Engineer: What is the target, and where is the site?

Analyst: It is a fimbrial outer membrane usher protein from the Klebsiella/Raoultella group, possibly just one domain of it. The site is a surface of strands and adjoining loops. All structures and outcomes here are computed, not measured, with each effect resting on how a structure prediction scores the interface.

Engineer: The target sequence is MQNNVTIMARQANSQPLPFAASIFDPSGKEIGVVGQGSMMFISDASVQHATVKWSGGQCTVELGKAKSKERVCR

The starting design, a 71-residue minibinder, is SEREFREALEEILSRYLKRLSEKKRRKAEMLIESELQFYARNPDISEAQMRRIIRQFDAALAKLAEEDEED

How do they meet?

Analyst: The binder's second helix lies across target F19, V33, Q36 and F41, and its third helix also reaches F19 and Q36. Each round of mutations starts from the working design, the best so far, and is compared with it.

Engineer: We begin in the binder's second helix, with E to D at position 33, S to P at 34 and E to I at 35. What happens?

Analyst: The variant is far inferior by the score, and has no reliable placement. Originally E33 and S34 lie against target F41, while E35 touches target F19 and hydrogen-bonds to target Q36. Isoleucine cannot make that bond and proline disrupts helices, so either could be responsible.

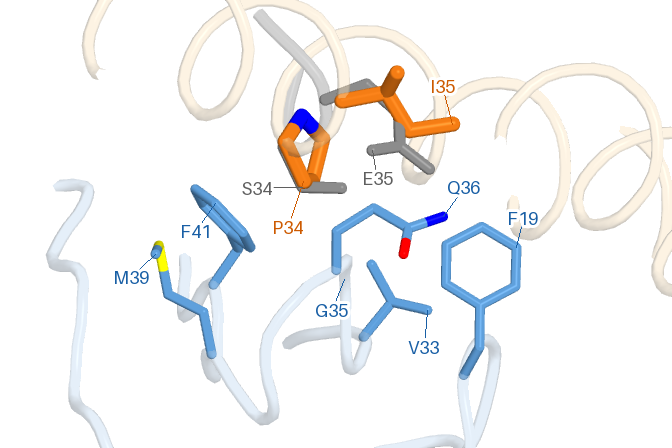
E to I at position 35 and S to P at 34 near target F19, Q36 and F41, with old side chains gray, new ones orange and target residues blue. The close-ups each come from a single predicted structure, whose polar contacts are dashed; the text follows the consensus of the predictions, so the two can differ.

Engineer: What about E to R at position 35 with Q to N at 37?

Analyst: That pair is predicted to weaken binding greatly, leaving the docking uncertain. Arginine reverses the charge beside target Q36, and asparagine shortens a side chain that reached target T6 and F41. Their effects cannot be separated, and we keep the starting design.

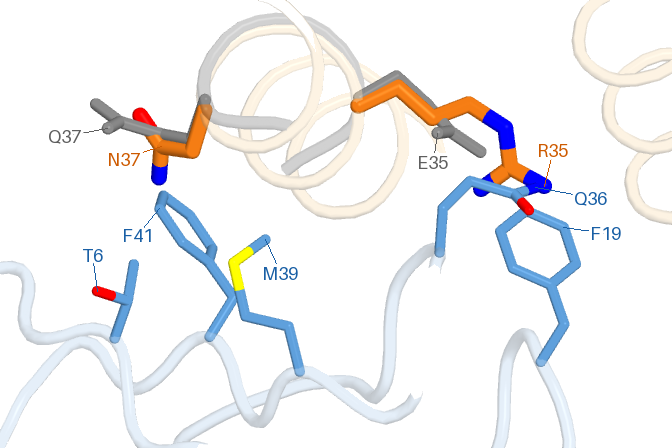
E to R at position 35 and Q to N at 37, overlaid on the earlier pose near target T6, Q36 and F41.

Engineer: And Q to V at position 37, with I to M at 53 in the third helix?

Analyst: This is expected to be a stronger binder, and becomes the working design. V37 keeps target F41 and trades target T6 for M39, a plausible setting for a nonpolar side chain. M53 meets target Q36 as isoleucine did, and binder M30 gains target V33. Neither mutation can take sole credit.

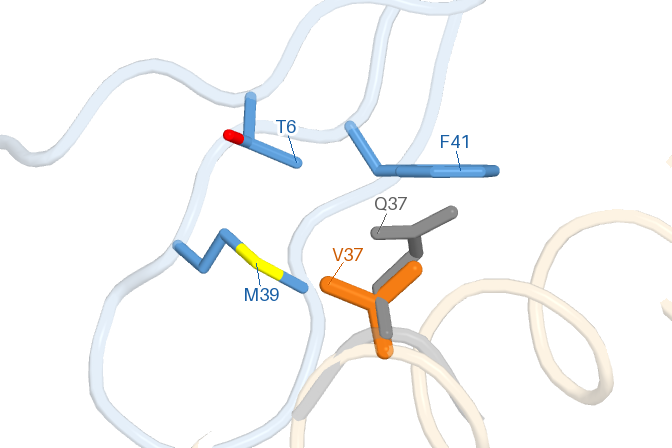
Q to V at position 37, with target T6, M39 and F41.

Engineer: Next is M to S at position 30 and K to R at 63.

Analyst: The score is about level, so neither is kept. M30 covers target G32, V33 and F41, whereas serine only grazes the latter two. Position 63 loses a faint touch on target S55. The contacts don't explain why losing methionine's bulk costs so little.

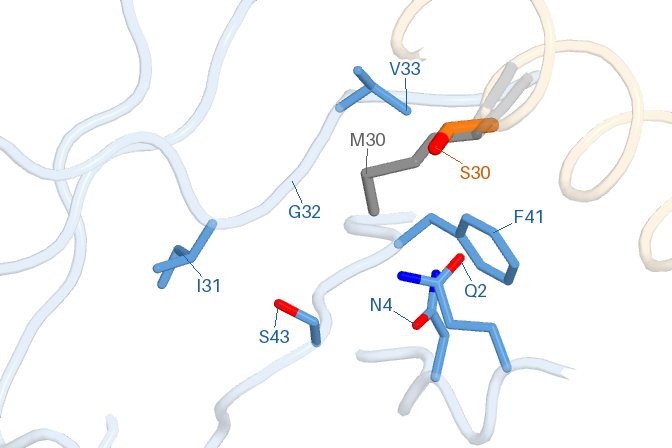
M to S at position 30, with target G32, V33 and F41.

Engineer: How about K to M at position 27, L to Y at 31 and R to N at 41?

Analyst: Together they are predicted to weaken binding. K27 hydrogen-bonds to target S22 and the backbone of target A20; methionine cannot, and rests against target E30 instead. Y31 keeps leucine's partners, target F19, A20 and V33, and adds a bond to the A20 backbone. But N41 loses arginine's bond to target T6, and binder E35 leaves target F19. The losses probably outweigh the gain.

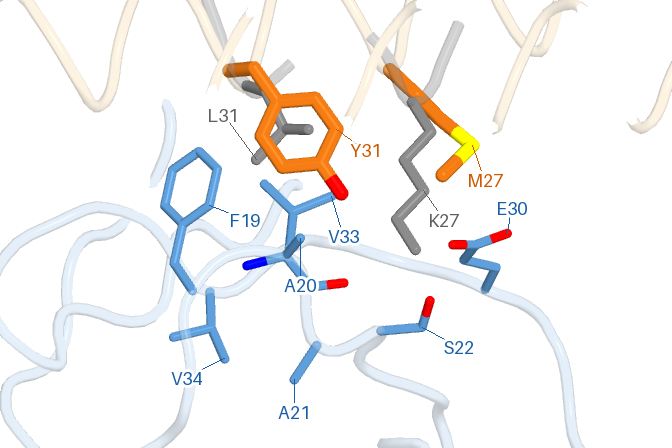
L to Y at position 31 and K to M at 27, with target F19, A20, S22 and V33.

Engineer: What comes of K to E at position 27 and F to L at 38?

Analyst: A much weaker binder is expected, with no dependable pose. Glutamate cannot donate lysine's hydrogen bonds and may repel target E30. Leucine also removes the ring that lay over target Q36 and G37, so the cause may be shared.

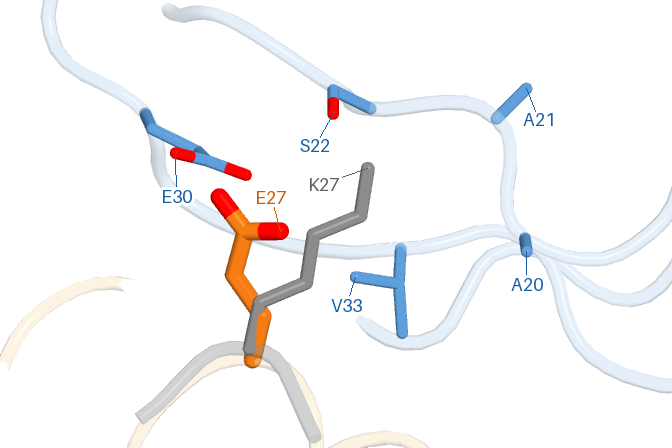
K to E at position 27, with target A20, S22 and E30.

Engineer: Take L to W at position 31 with F to T at 38.

Analyst: By the score it is far inferior, and the prediction cannot settle on an arrangement. Tryptophan may crowd leucine's place among target F19, A20 and V33, while threonine offers less surface to target Q36 and G37 and suits helices poorly.

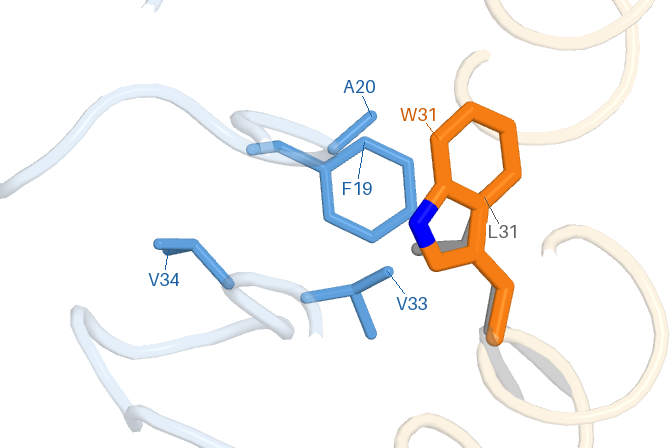
L to W at position 31, overlaid on the earlier pose near target F19, A20 and V33.

Engineer: And E to N at position 33, V to T at 37 and K to A at 63?

Analyst: This set is inferior by the score. N33 only brushes target F41, which glutamate lay against. T37 still meets target M39 and F41, but brings a hydroxyl to that nonpolar patch. A63 has no stable contact, and binder F38 gains target M39. Poorer coverage of target F41 is a possible cause.

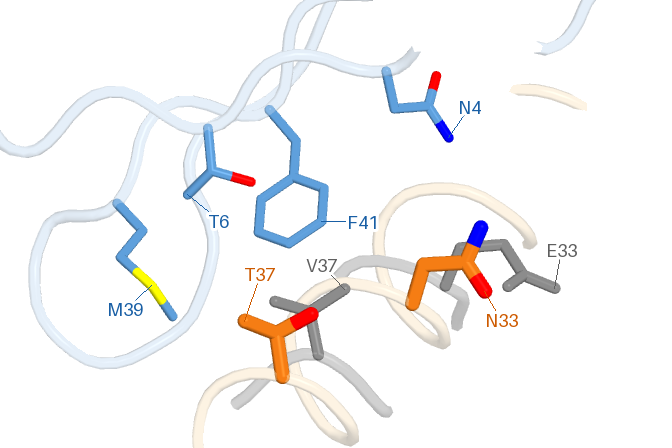
V to T at position 37 and E to N at 33, with target M39 and F41.

Engineer: What does F to Y at position 38 do alone?

Analyst: Predicted binding is essentially unchanged, so F38 stays. Either ring lies over target Q36 and G37, and the hydroxyl finds no new partner.

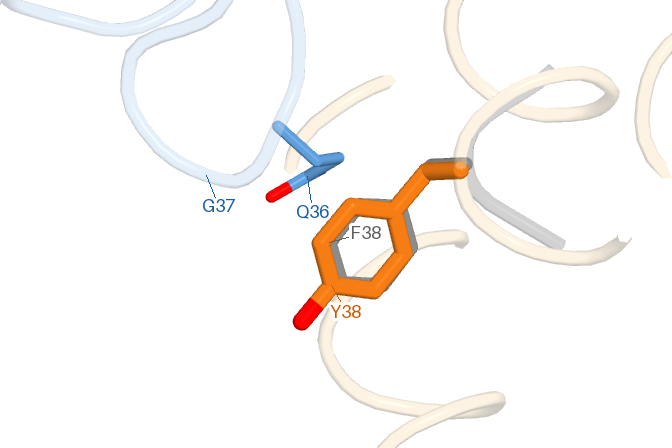
F to Y at position 38, with target Q36 and G37.

Engineer: And K to R at position 23, in the second helix?

Analyst: It is neither superior nor inferior by the score. Lysine has no consistent target contact, while arginine forms a salt bridge with target E30. Exposed charge pairs often gain little because water competes for them. The working design retains K23.

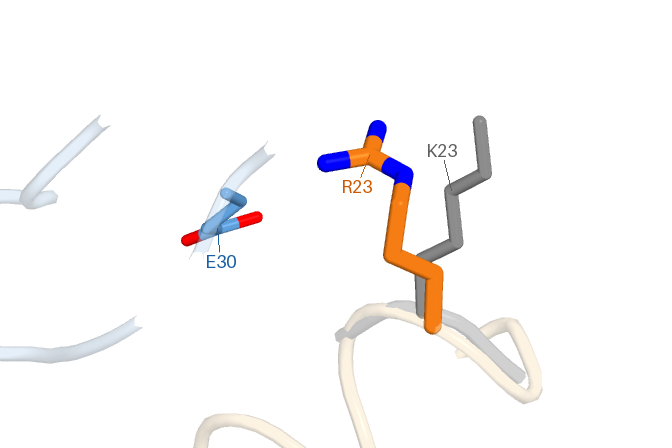
K to R at position 23, with target E30.

Engineer: Now S to A at position 34, with M to F at 53 and F to H at 57 in the third helix.

Analyst: The combination is predicted to strengthen binding, and all three are carried forward. The mutated positions keep their partners: 34 against target F41, 53 against target Q36, and 57 just skimming target F19. Binder M30 gains target S43. Alanine favors helices and suits an aromatic neighbor, and F53 offers a broad face, but this round isolates neither.

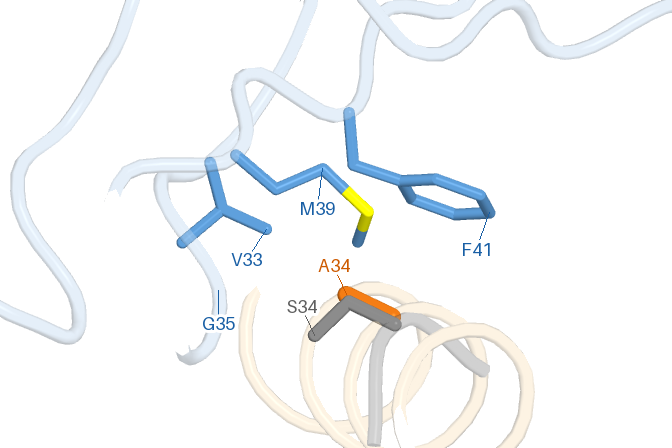
S to A at position 34, with target V33, G35, M39 and F41.

Engineer: What follows from L to Y at position 31, E to R at 33 and F to I at 53?

Analyst: It is expected to be a far weaker binder. Y31 bonds to the target A20 backbone but loses target F19, and binder K27 gives up that backbone for a salt bridge with target E30. R33 swaps glutamate's hydrogen bond with target N4 for one with Q2, while I53 still meets target Q36. Binder V37 loses target F41, and binder M30 loses target S43. The new polar contacts apparently fail to repay the disturbed fit.

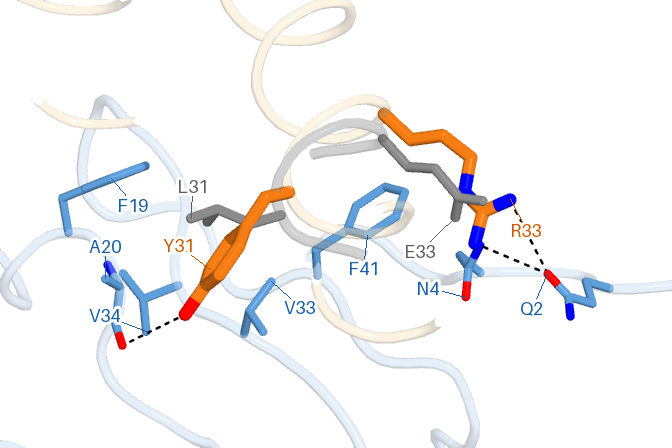
L to Y at position 31 and E to R at 33, with target Q2, N4, F19, A20 and F41.

Engineer: What about K to R at position 23 on this working design?

Analyst: Here it is superior by the score, and it is kept. Lysine only grazes target E30, whereas arginine's longer, positive side chain forms the salt bridge. The same bridge made no difference earlier, and the contacts don't explain why it helps now.

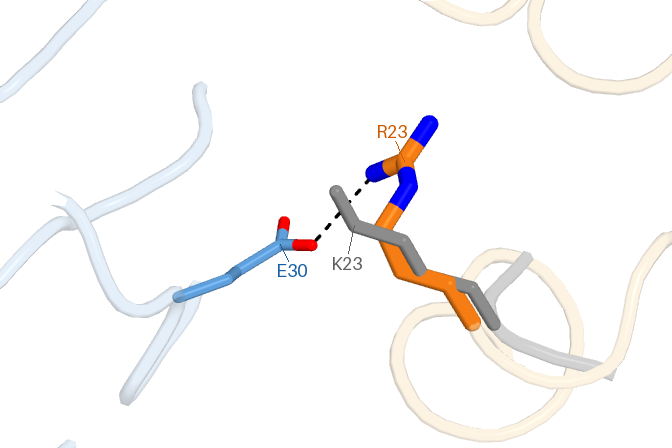
K to R at position 23, beside target E30.

Engineer: Then K to R at position 27, L to P at 31 and A to P at 34?

Analyst: Binding is predicted to weaken sharply, and no trustworthy pose emerges. Two prolines probably distort the helix where L31 meets target F19, A20 and V33 and A34 meets target F41. That obscures whether arginine could replace lysine's hydrogen bonds.

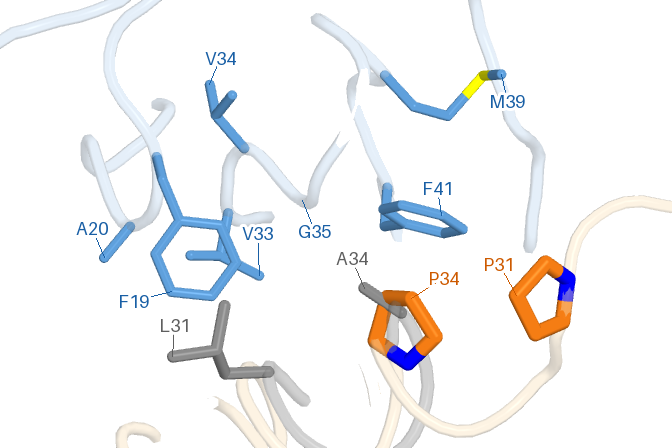
A to P at position 34 and L to P at 31, with target F19, V33 and F41.

Engineer: How does E to Q at position 35 fare?

Analyst: It is far inferior by the score. Glutamine still touches target F19, but loses both the contact and the hydrogen bond with target Q36. The side chains are nearly the same size, which suggests that the charged carboxylate, a strong hydrogen-bond acceptor, is what matters.

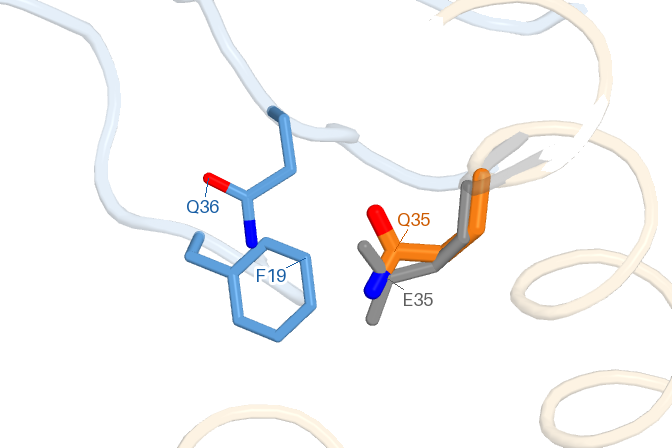
E to Q at position 35, with target F19 and Q36.

Engineer: And M to W at position 30, F to T at 38 and Q to W at 56?

Analyst: The expectation is a much weaker binder. W30 spreads onto target E30, I31 and S43 while losing I42, and T38 loses target G37. W56, in the third helix, keeps target F19 but lacks glutamine's bond to target Q36. Binder E33 also loses its bond to target N4, and binder R41 sits less closely against target T6. Extra bulk seems a poor substitute for these interactions.

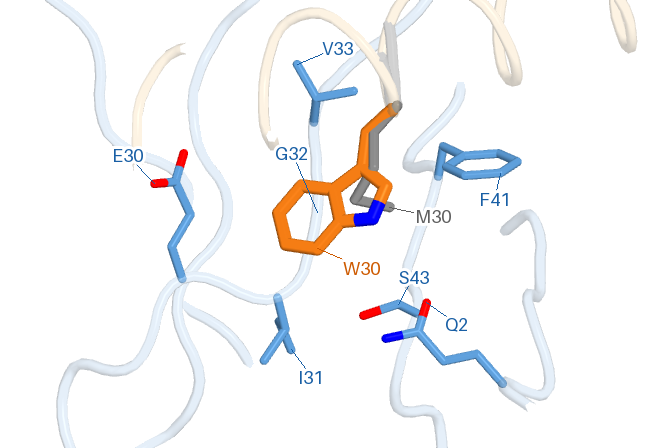
M to W at position 30, with target E30, I31, G32, F41 and S43.

Engineer: What does F to Y at position 38 give in this background?

Analyst: Predicted binding stays about the same. Tyrosine keeps target Q36 though not G37, so either ring appears acceptable. F38 remains.

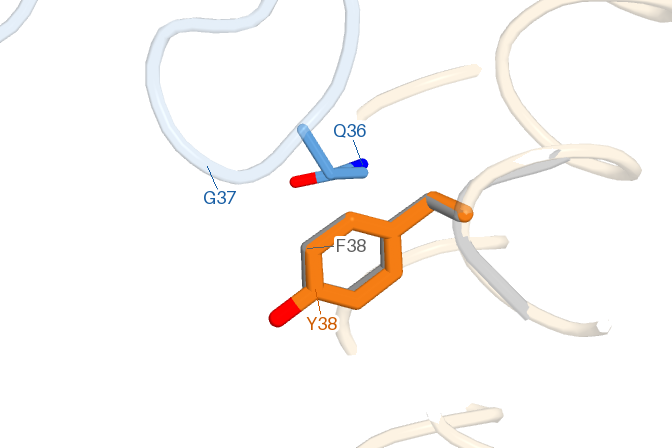
F to Y at position 38, beside target Q36 and G37.

Engineer: What about A to S at position 34 and F to M at 53?

Analyst: These reversions are predicted to weaken binding. S34 still meets target F41 and M53 still meets target Q36, so the contacts don't explain the drop. Since H57 stays, the result suggests that A34, F53 or both contribute.

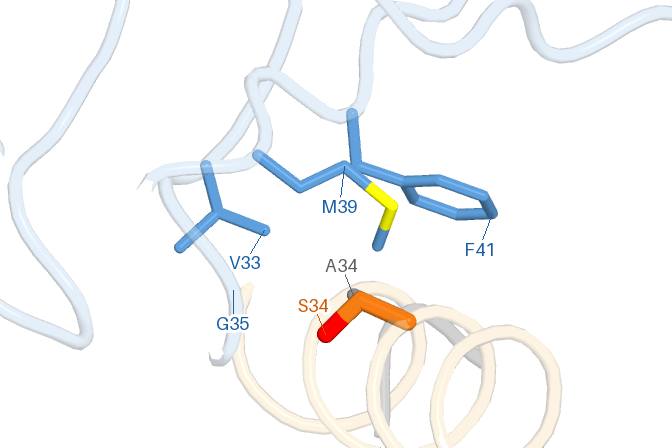
A to S at position 34, with target V33, G35, M39 and F41.

Engineer: Which design is best overall?

Analyst: The working design carrying R23, A34, V37, F53 and H57. It is far superior to the start by the score, with a confidently predicted interface. Its sequence is SEREFREALEEILSRYLKRLSERKRRKAEMLIEAELVFYARNPDISEAQMRRFIRQHDAALAKLAEEDEED

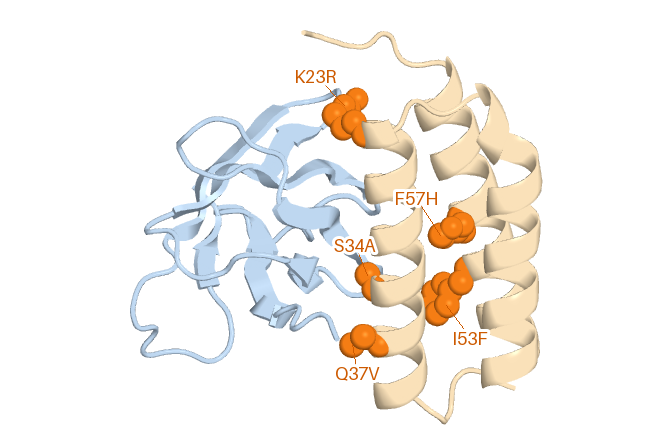
The final complex, with the target pale blue, the binder pale orange and side chains that differ from the start as orange spheres.

Engineer: What does this target want from a binder?

Analyst: The predictions favor an unbroken second helix with well-placed polar groups around a nonpolar center. The clearest preference is glutamate at binder position 35, bonding to target Q36. Arginine at 23, paired with target E30, helps in one of two backgrounds.

From combined mutations, the predictions more tentatively favor leucine at 31 against target F19, A20 and V33, and small nonpolar A34 and V37 against target F41. They also support keeping K27 for target A20 and S22, E33 for target N4 and F41, R41 for target T6, and Q56 and F53 for target Q36. Position 38 takes phenylalanine or tyrosine, and position 30 appears to tolerate a smaller residue.

Avoid replacing E35, even with glutamine. The predictions also disfavor combinations that put proline in the second helix, a bulky ring at 31, a nonaromatic residue at 38, or a side chain at 27 or 56 that loses the original hydrogen bonds.